# Side-chain replacements in a nanobody against glutaredoxin

The target was a glutaredoxin from Alphaproteobacteria, one of a family of small thiol-disulfide redox proteins. The site comprised its Cys-Pro-Tyr-Cys region and the neighboring loops and helices.

Target sequence: MKKILIYSSEICPYCIAAKKLFKQYNLKFEEKNIDNNLDLKNEMIKLASGRQTVPQIFFDDLHIGGYDDLCRFSEDVNLKDFIYEK

Starting nanobody sequence: QVQLVESGGGLVQAGGSLRLSCAASGFTFSTADMGWYRQAPGKQRELVAAIDSRGTATYGDSVKGRFTISRGNAKNTVYLQMNSLSVEDTAVYYCARLETEGSSFIVDDLNIYWGQGTQVTVSS

Modelled complex:
């Protein structure tokens, strides 16, 4: 089972949308909230290849991107099957 | 200059309704993502609703099913219809223009444009 990681901010509507999508599929995820946390913000930017936006979504080491990238990914791939595959 | 002018706030009885308006100027409204946020005394500002340029809305959990965000691109105005109001909805409501890159929220605070806010007070 792949780990889902999301970097988020409390005021970000697309972070809320991404988490709702994971909950809809009954997928567990870890959240790293970058609000008032420069170390986590810098960690996100480094792992997201310089992207300074939230959300940033990872399945294990695979960088999915933001909410629109997640939606595009899920159009081509069944998320539940992908996460539960090795 | 970006200007966001909220209106429609006030005092309302619990169970009642209000409609907020935010007149926008100083930017291309039809392509902007817009939002409504609120801040109650002693609490952090929280998302109420956001609407992207295509009209797709996202709602905070506390207002699900009771509030509706909409946009009138011809009037450069974003609206918030608030129904079934309760005391917990008492707050200053802020209109915001969101700086986004696709469906991604830019985390630099200098890229958020806030209105001055309008007070909504719900009496029991």
């Amino acid at each position: 089972m792949k780990k889902i990681l999301i970097y988020s901010s409390e005021i970000c509507p697309y972070c809320i949308a991404a988490k709702k999508l994971f909950k809809q599929y009954n997928l567990k995820f870890e959240e790293k909230n970058i609000d008032n946390n420069l170390d986590l913000k810098n960690e996100m930017i480094k792992l997201a290849s310089g992207r300074q936006t939230v959300p940033q979504i990872f399945f294990d080491d695979l960088h999915i991107g933001g909410y629109d990238d997640l939606c595009r990914f899920s159009e081509d791939v069944n998320l539940k099957d992908f996460i539960y595959e090795k | 200059q970006v200007q966001l002018v909220e209106s429609g706030g006030g005092l309302v009885q619990a169970g009642g309704s209000l409609r907020l308006s935010c007149a926008a100027s100083g930017f291309t409204f039809s392509t902007a993502d817009m939002g409504w946020y609120r801040q109650a005394p002693g609490k952090q500002r929280e998302l109420v609703a956001a609407i992207d340029s295509r009209g797709t809305a996202t709602y905070g959990d506390s207002v699900k099913g009771r509030f509706t965000i909409s946009r009138g691109n011809a009037k450069n105005t974003v609206y918030l219809q608030m129904n079934s109001l309760s005391v917990e909805d008492t707050a200053v409501y802020y209109c915001a223009r969101l700086e986004t890159e696709g469906s991604s929220f830019i985390v630099d605070d200098l890229n958020i444009y806030w209105g001055q806010g309008t007070q909504v007070t719900v009496s029991s």

Numbering ran sequentially along each chain, without an antibody scheme. Initially, the binder's framework and CDR2 covered target Ile11, Pro13 and Ile16, while CDR3 paired with the backbone of target Gln52 and Val54. All structures and binding changes were computed, and none was confirmed by measurement. Each mutant was built on and compared with the best design so far, called the template.

## p.Asp33Leu, p.Thr56Phe, p.Phe105Val, p.Val107Ile

Four replacements were made to the binder. The predicted outcome was improved binding, and this mutant became the template.

In CDR1, Leu33 traded a hydrogen bond to target Tyr14 for packing against Pro13 and Tyr14. In CDR2, Phe56 reached target Tyr14, Ala17 and Tyr67, where threonine had made no lasting contact. In CDR3, Val105 kept its backbone bond but covered less surface, while Ile107 covered more. Binder Asp52 now hydrogen-bonded to target Tyr14, and binder Arg54 formed a salt bridge with target Asp68. No single replacement could be credited.

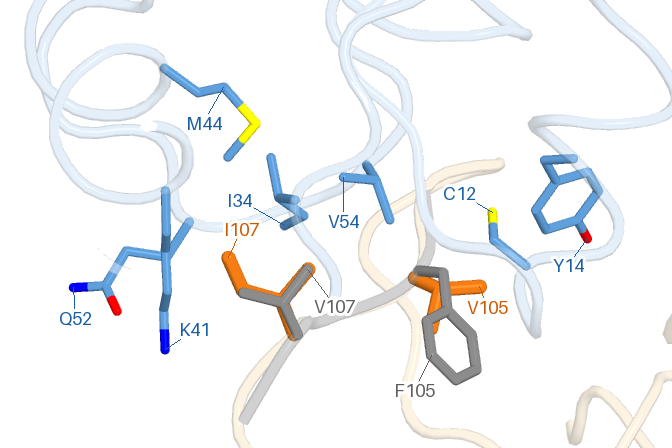
p.Val107Ile and p.Phe105Val, with old side chains gray, new ones orange, and target residues including Cys12, Ile34 and Val54 blue. Here and below, any dashes link polar atoms that lie close in one sampled model; the text goes by what most predictions agree on, which may be fewer bonds.

## p.Asp52Val, p.Thr58Lys, p.Gly102Asn, p.Ser104Phe

What these replacements produced was far weaker predicted binding, so the template stayed.

The complex could not be modelled reliably. Valine could not supply binder Asp52's hydrogen bond to target Tyr14, and Lys58 put charge where threonine had met nonpolar target Pro13 and Ile16. Either might have contributed.

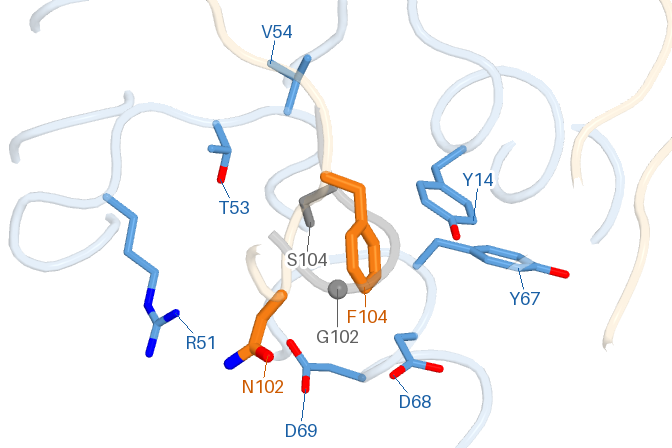
p.Ser104Phe and p.Gly102Asn with target Tyr14, Thr53 and Asp68.

## p.Thr58Val

With p.Thr58Val, the modelled association seemed to improve, and the replacement was carried forward.

This CDR2 position rested on target Pro13 and Ile16 both before and after. Exchanging a hydroxyl for a methyl probably suited that nonpolar helix surface while preserving shape. Binder Glu101 also gained contact with target Thr53.

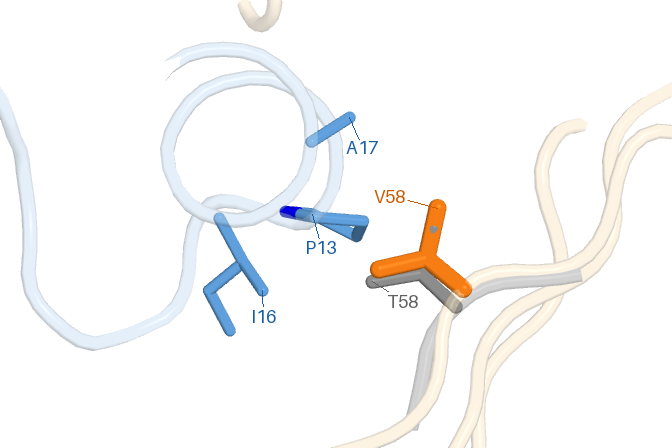
p.Thr58Val with target Pro13, Ile16 and Ala17.

## p.Ser104Gly, p.Ile106Phe

For this double mutant, binding was expected to be stronger than the template's, and both replacements were kept.

Gly104 gave up serine's packing against target Thr53, while Phe106 settled onto that loop residue, which isoleucine had only grazed. Binder Ser103 gained hydrogen bonds to the backbone of target Tyr67 and Asp68. Glycine's flexibility or the ring's broad face may have seated CDR3 better.

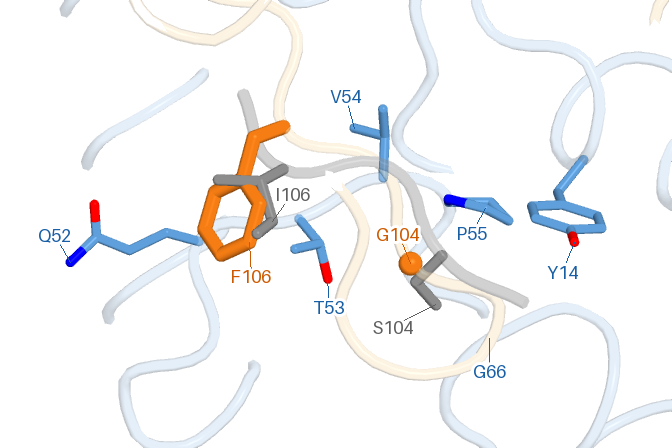
p.Ser104Gly and p.Ile106Phe with target Gln52, Thr53 and Val54.

## p.Gly104Gln

Glutamine replaced binder Gly104. The predicted outcome was essentially unchanged binding, and glycine was retained.

Where glycine had made little contact, glutamine hydrogen-bonded to target Thr53, Gln56 and the Pro55 backbone, and lay against Val54 and Gly66. The cost of desolvating and ordering a flexible polar side chain may have cancelled those gains.

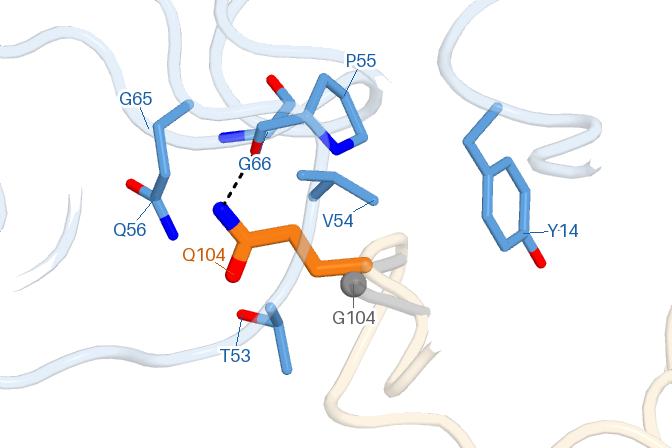
p.Gly104Gln with target Thr53, Pro55 and Gln56.

## p.Phe56Thr, p.Val105Tyr, p.Ile107Val, p.Ile112Val

These replacements produced far weaker computed binding and were dropped.

Thr56 lost the ring's contacts with target Tyr14, Ala17 and Tyr67, and the polar links from binder Asp52 and Arg54 disappeared. Tyr105 reached target Ile11 but left Tyr14, Val107 exchanged target Ser9 and Ile11 for Lys41, and binder position 112 remained peripheral. Disruption of CDR2 was a plausible cause, though not an isolated one.

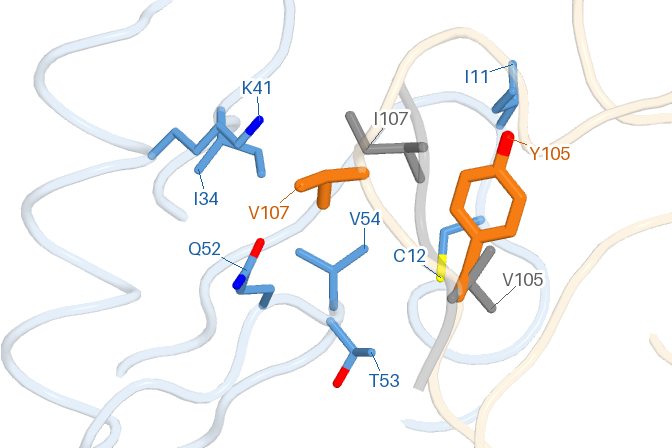
p.Val105Tyr and p.Ile107Val with target Ile11, Cys12 and Ile34.

## p.Thr31Ser, p.Phe56Thr, p.Val105Met, p.Phe106Ile

With these replacements, the predicted association deteriorated sharply, and the template stood.

Binder position 31 stayed off the interface, Met105 swapped target Tyr14 for Ile11, and Ile106 only brushed target Gln52 and Thr53. Thr56 again made no stable contact, and binder Asp52 and Arg54 again lost their polar links. The recurrence suggested that Phe56 helped hold CDR2 in place.

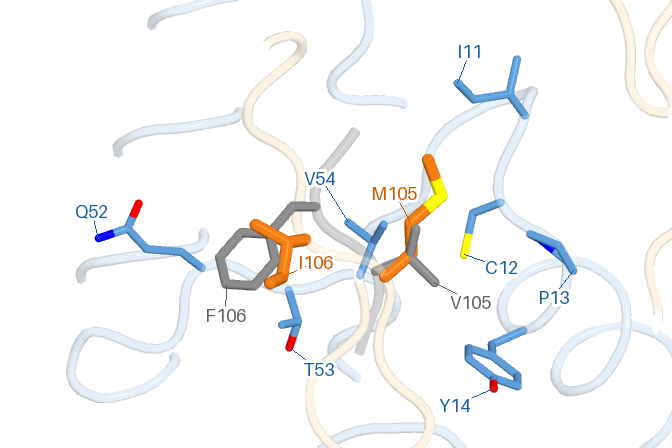
p.Val105Met and p.Phe106Ile with target Ile11, Cys12 and Thr53.

## p.Phe106His

For the p.Phe106His mutant, binding was expected to be weaker than the template's, so phenylalanine stayed.

Histidine only skimmed target Gln52 and Thr53, and binder Ser103 lost its bond to the target Tyr67 backbone. A salt bridge from binder Asp61 to target Lys20 did not compensate. The smaller, more polar ring apparently covered the loop less well.

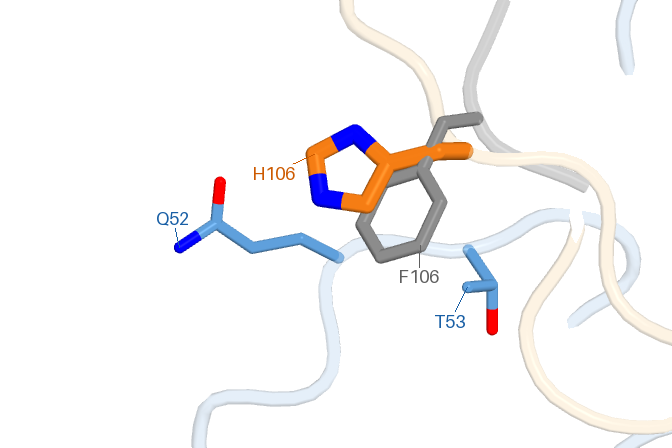
p.Phe106His with target Gln52 and Thr53.

## p.Leu33Arg

Arginine replaced binder Leu33. The predicted outcome was a steep decline in binding, and leucine was kept.

Leucine had sat lightly by target Pro13 and Tyr14, whereas arginine hydrogen-bonded to Tyr14 and paired with Asp68. However, binder Asp52 lost its bond to target Tyr14, and binder Phe56 left target Tyr14 and Ala17. Arginine seemed to win its contacts by displacing more valuable ones.

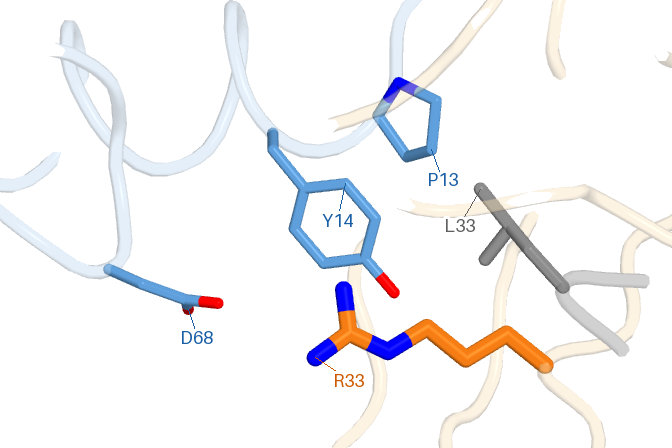
p.Leu33Arg with target Pro13, Tyr14 and Asp68.

## p.Phe106Thr

What p.Phe106Thr produced was weaker predicted binding, and it was not adopted.

Threonine scarcely reached target Thr53, where phenylalanine had rested, and binder Val105 lost target Tyr14. Although binder Ile107 regained a backbone bond to target Gln52, a short polar side chain appeared a poor substitute for the ring.

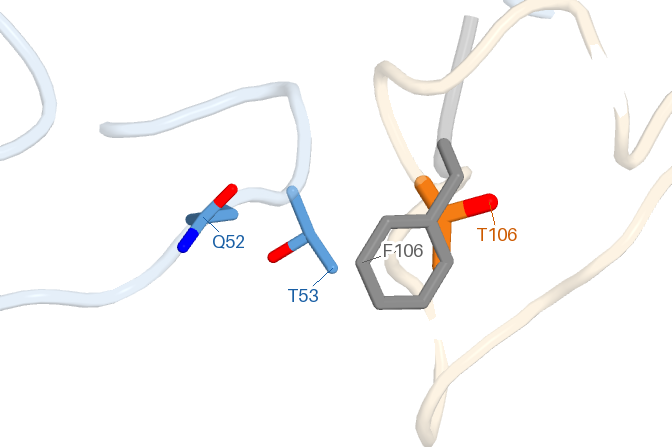
p.Phe106Thr with target Gln52 and Thr53.

## p.Leu33Phe, p.Phe56Ser, p.Ser103Arg, p.Gly104Arg

With these replacements, the modelled association seemed to deteriorate greatly, leaving the template unchanged.

Arg103 and Arg104 formed salt bridges with target Asp68 and Asp69 respectively, and Phe33 leaned on target Tyr14. Yet Ser56 lost the ring's packing, Arg103 lacked serine's bonds to the target backbone, and binder Asp52 and Arg54 lost their polar links. Matching the acidic patch apparently could not offset those losses.

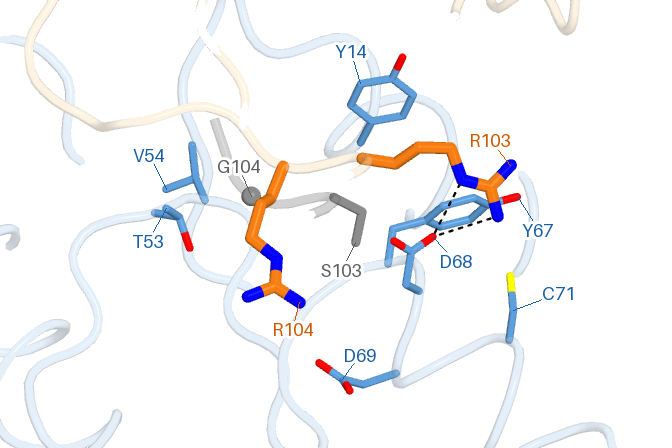
p.Ser103Arg and p.Gly104Arg with target Tyr67, Asp68 and Asp69.

## p.Asp108Tyr

For the p.Asp108Tyr mutant, expected binding was weaker than the template's, and aspartate remained.

This CDR3 residue gave up a salt bridge with target Lys41 to pack against Ser9, Ile34, Asp35 and Lys41 and hydrogen-bond to Asp35. The binder shifted, and its Ser103 lost the bonds to the target Tyr67 and Asp68 backbone. Accommodating the ring may have pulled CDR3 out of position.

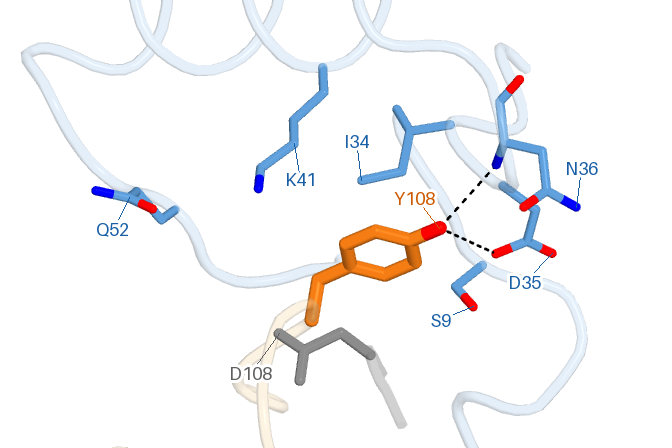
p.Asp108Tyr with target Ser9, Asp35 and Lys41, the old binder overlaid on the new pose.

## p.Leu33Tyr, p.Ala50Leu, p.Asp52Leu, p.Ser103Asn

Four replacements were made across the CDRs. The computed outcome was a large decline in binding, and none was kept.

No dependable binding geometry emerged, so the new contacts were unknown. All four original residues had faced target Pro13 or Tyr14, making crowding or loss of binder Asp52's hydrogen bond possible explanations.

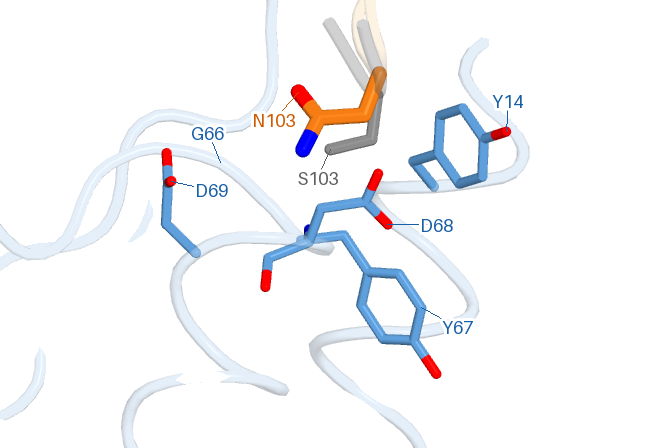
p.Ser103Asn with target Tyr14, Tyr67 and Asp68.

## p.Arg54Trp, p.Val58Phe

What this pair produced was far weaker predicted binding, so it was discarded.

Trp54 forfeited the salt bridge to target Asp68 and only grazed Tyr14. Phe58 kept target Pro13 but left Ile16 for Tyr14 and Ala17, while binder Phe56 lost its packing. The rings at 56 and 58 probably competed for one surface.

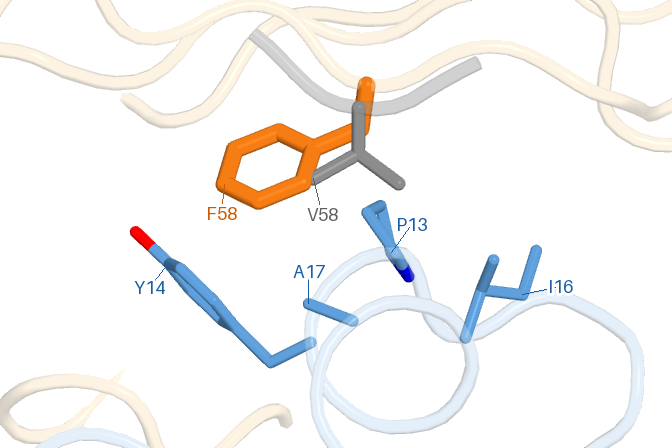
p.Val58Phe with target Pro13, Tyr14, Ile16 and Ala17.

## p.Val105Ile, p.Phe106Tyr

With these replacements, the computed association seemed to deteriorate, and the template was retained.

Ile105 preserved valine's contacts with target Cys12, Tyr14 and the Val54 backbone, and Tyr106 still lay on target Thr53. The contacts did not explain the decline.

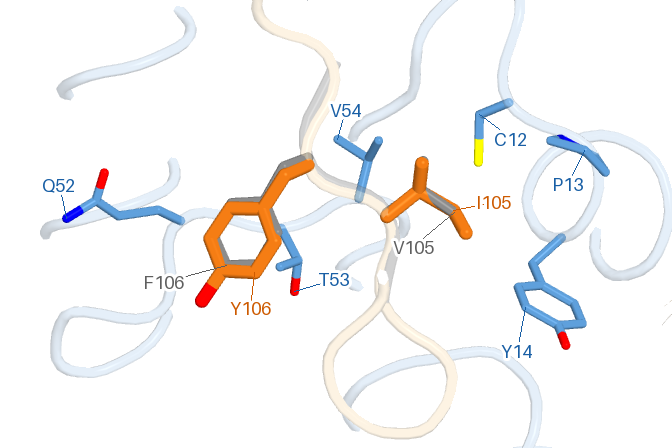
p.Val105Ile and p.Phe106Tyr with target Cys12, Tyr14 and Thr53.

## p.Arg54Tyr

For the p.Arg54Tyr mutant, binding was expected to be weaker than the template's, so arginine stayed.

Tyrosine lost the salt bridge to target Asp68 and found no stable partner. No other contact changed, which suggested that the charge pair itself mattered.

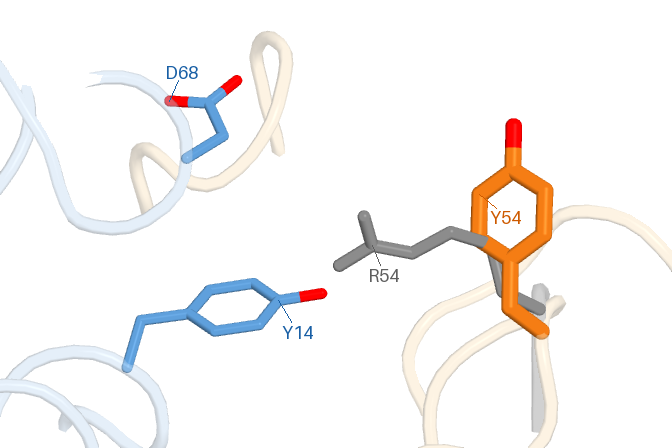
p.Arg54Tyr with target Tyr14 and Asp68.

## p.Asp52Tyr, p.Arg54Phe

Two aromatic replacements were made in CDR2. The predicted outcome was a severe decline in binding, and neither was adopted.

The binder could not be placed with confidence. The side chains that had bonded to target Tyr14 and Asp68 were both gone, which plausibly left CDR2 without its polar anchors.

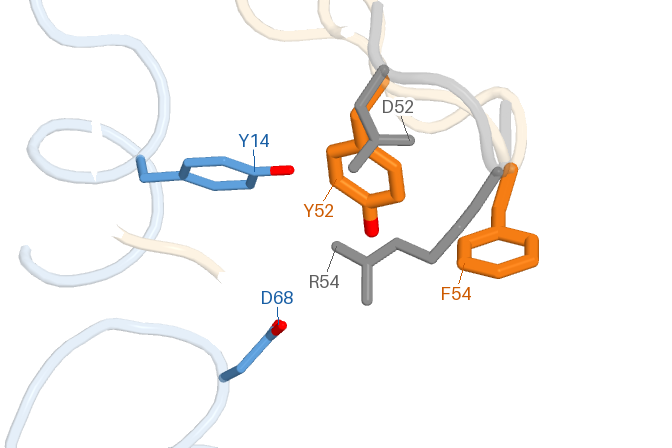
p.Asp52Tyr and p.Arg54Phe with target Tyr14 and Asp68.

## The final design and the target's preferences

The best design carried p.Asp33Leu, p.Thr56Phe, p.Thr58Val, p.Ser104Gly, p.Phe105Val, p.Ile106Phe and p.Val107Ile. It was predicted to bind far better than the starting nanobody, through a confidently modelled interface.

Final nanobody sequence: QVQLVESGGGLVQAGGSLRLSCAASGFTFSTALMGWYRQAPGKQRELVAAIDSRGFAVYGDSVKGRFTISRGNAKNTVYLQMNSLSVEDTAVYYCARLETEGSGVFIDDLNIYWGQGTQVTVSS

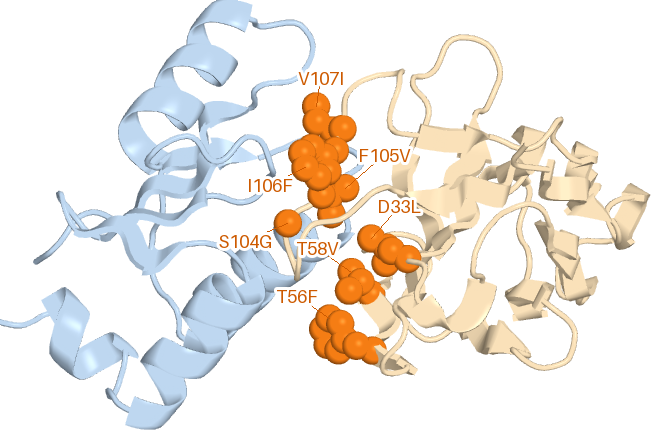
The final complex, with the target pale blue, the binder pale orange, and side chains that differ from the start as orange spheres.

Against the target helix bearing Pro13, Tyr14, Ile16 and Ala17, the predictions favored an aromatic Phe56 and a compact, nonpolar Val58 on the binder. Beside them, they favored binder Asp52 bonding to target Tyr14 and binder Arg54 pairing with target Asp68. Binder Tyr37, Leu47, Ala50 and Leu98 completed the cover over target Ile11 and Pro13.

In CDR3, the favored arrangement had Ser103 and Val105 bonding to the target backbone, Phe106 on target Thr53, a nonpolar Ile107 against target Ile34 and Val54, and an acidic Asp108 opposite target Lys41. Binder position 104 accepted glycine or glutamine about equally.

The predictions disfavored smaller polar residues at binder position 106, aromatics in place of the salt bridges, and arginine at 33. Every combination that removed Asp52 or Phe56 also fared much worse. Extra contacts from a larger side chain did not pay when they displaced the existing ones around target Tyr14 and Asp68.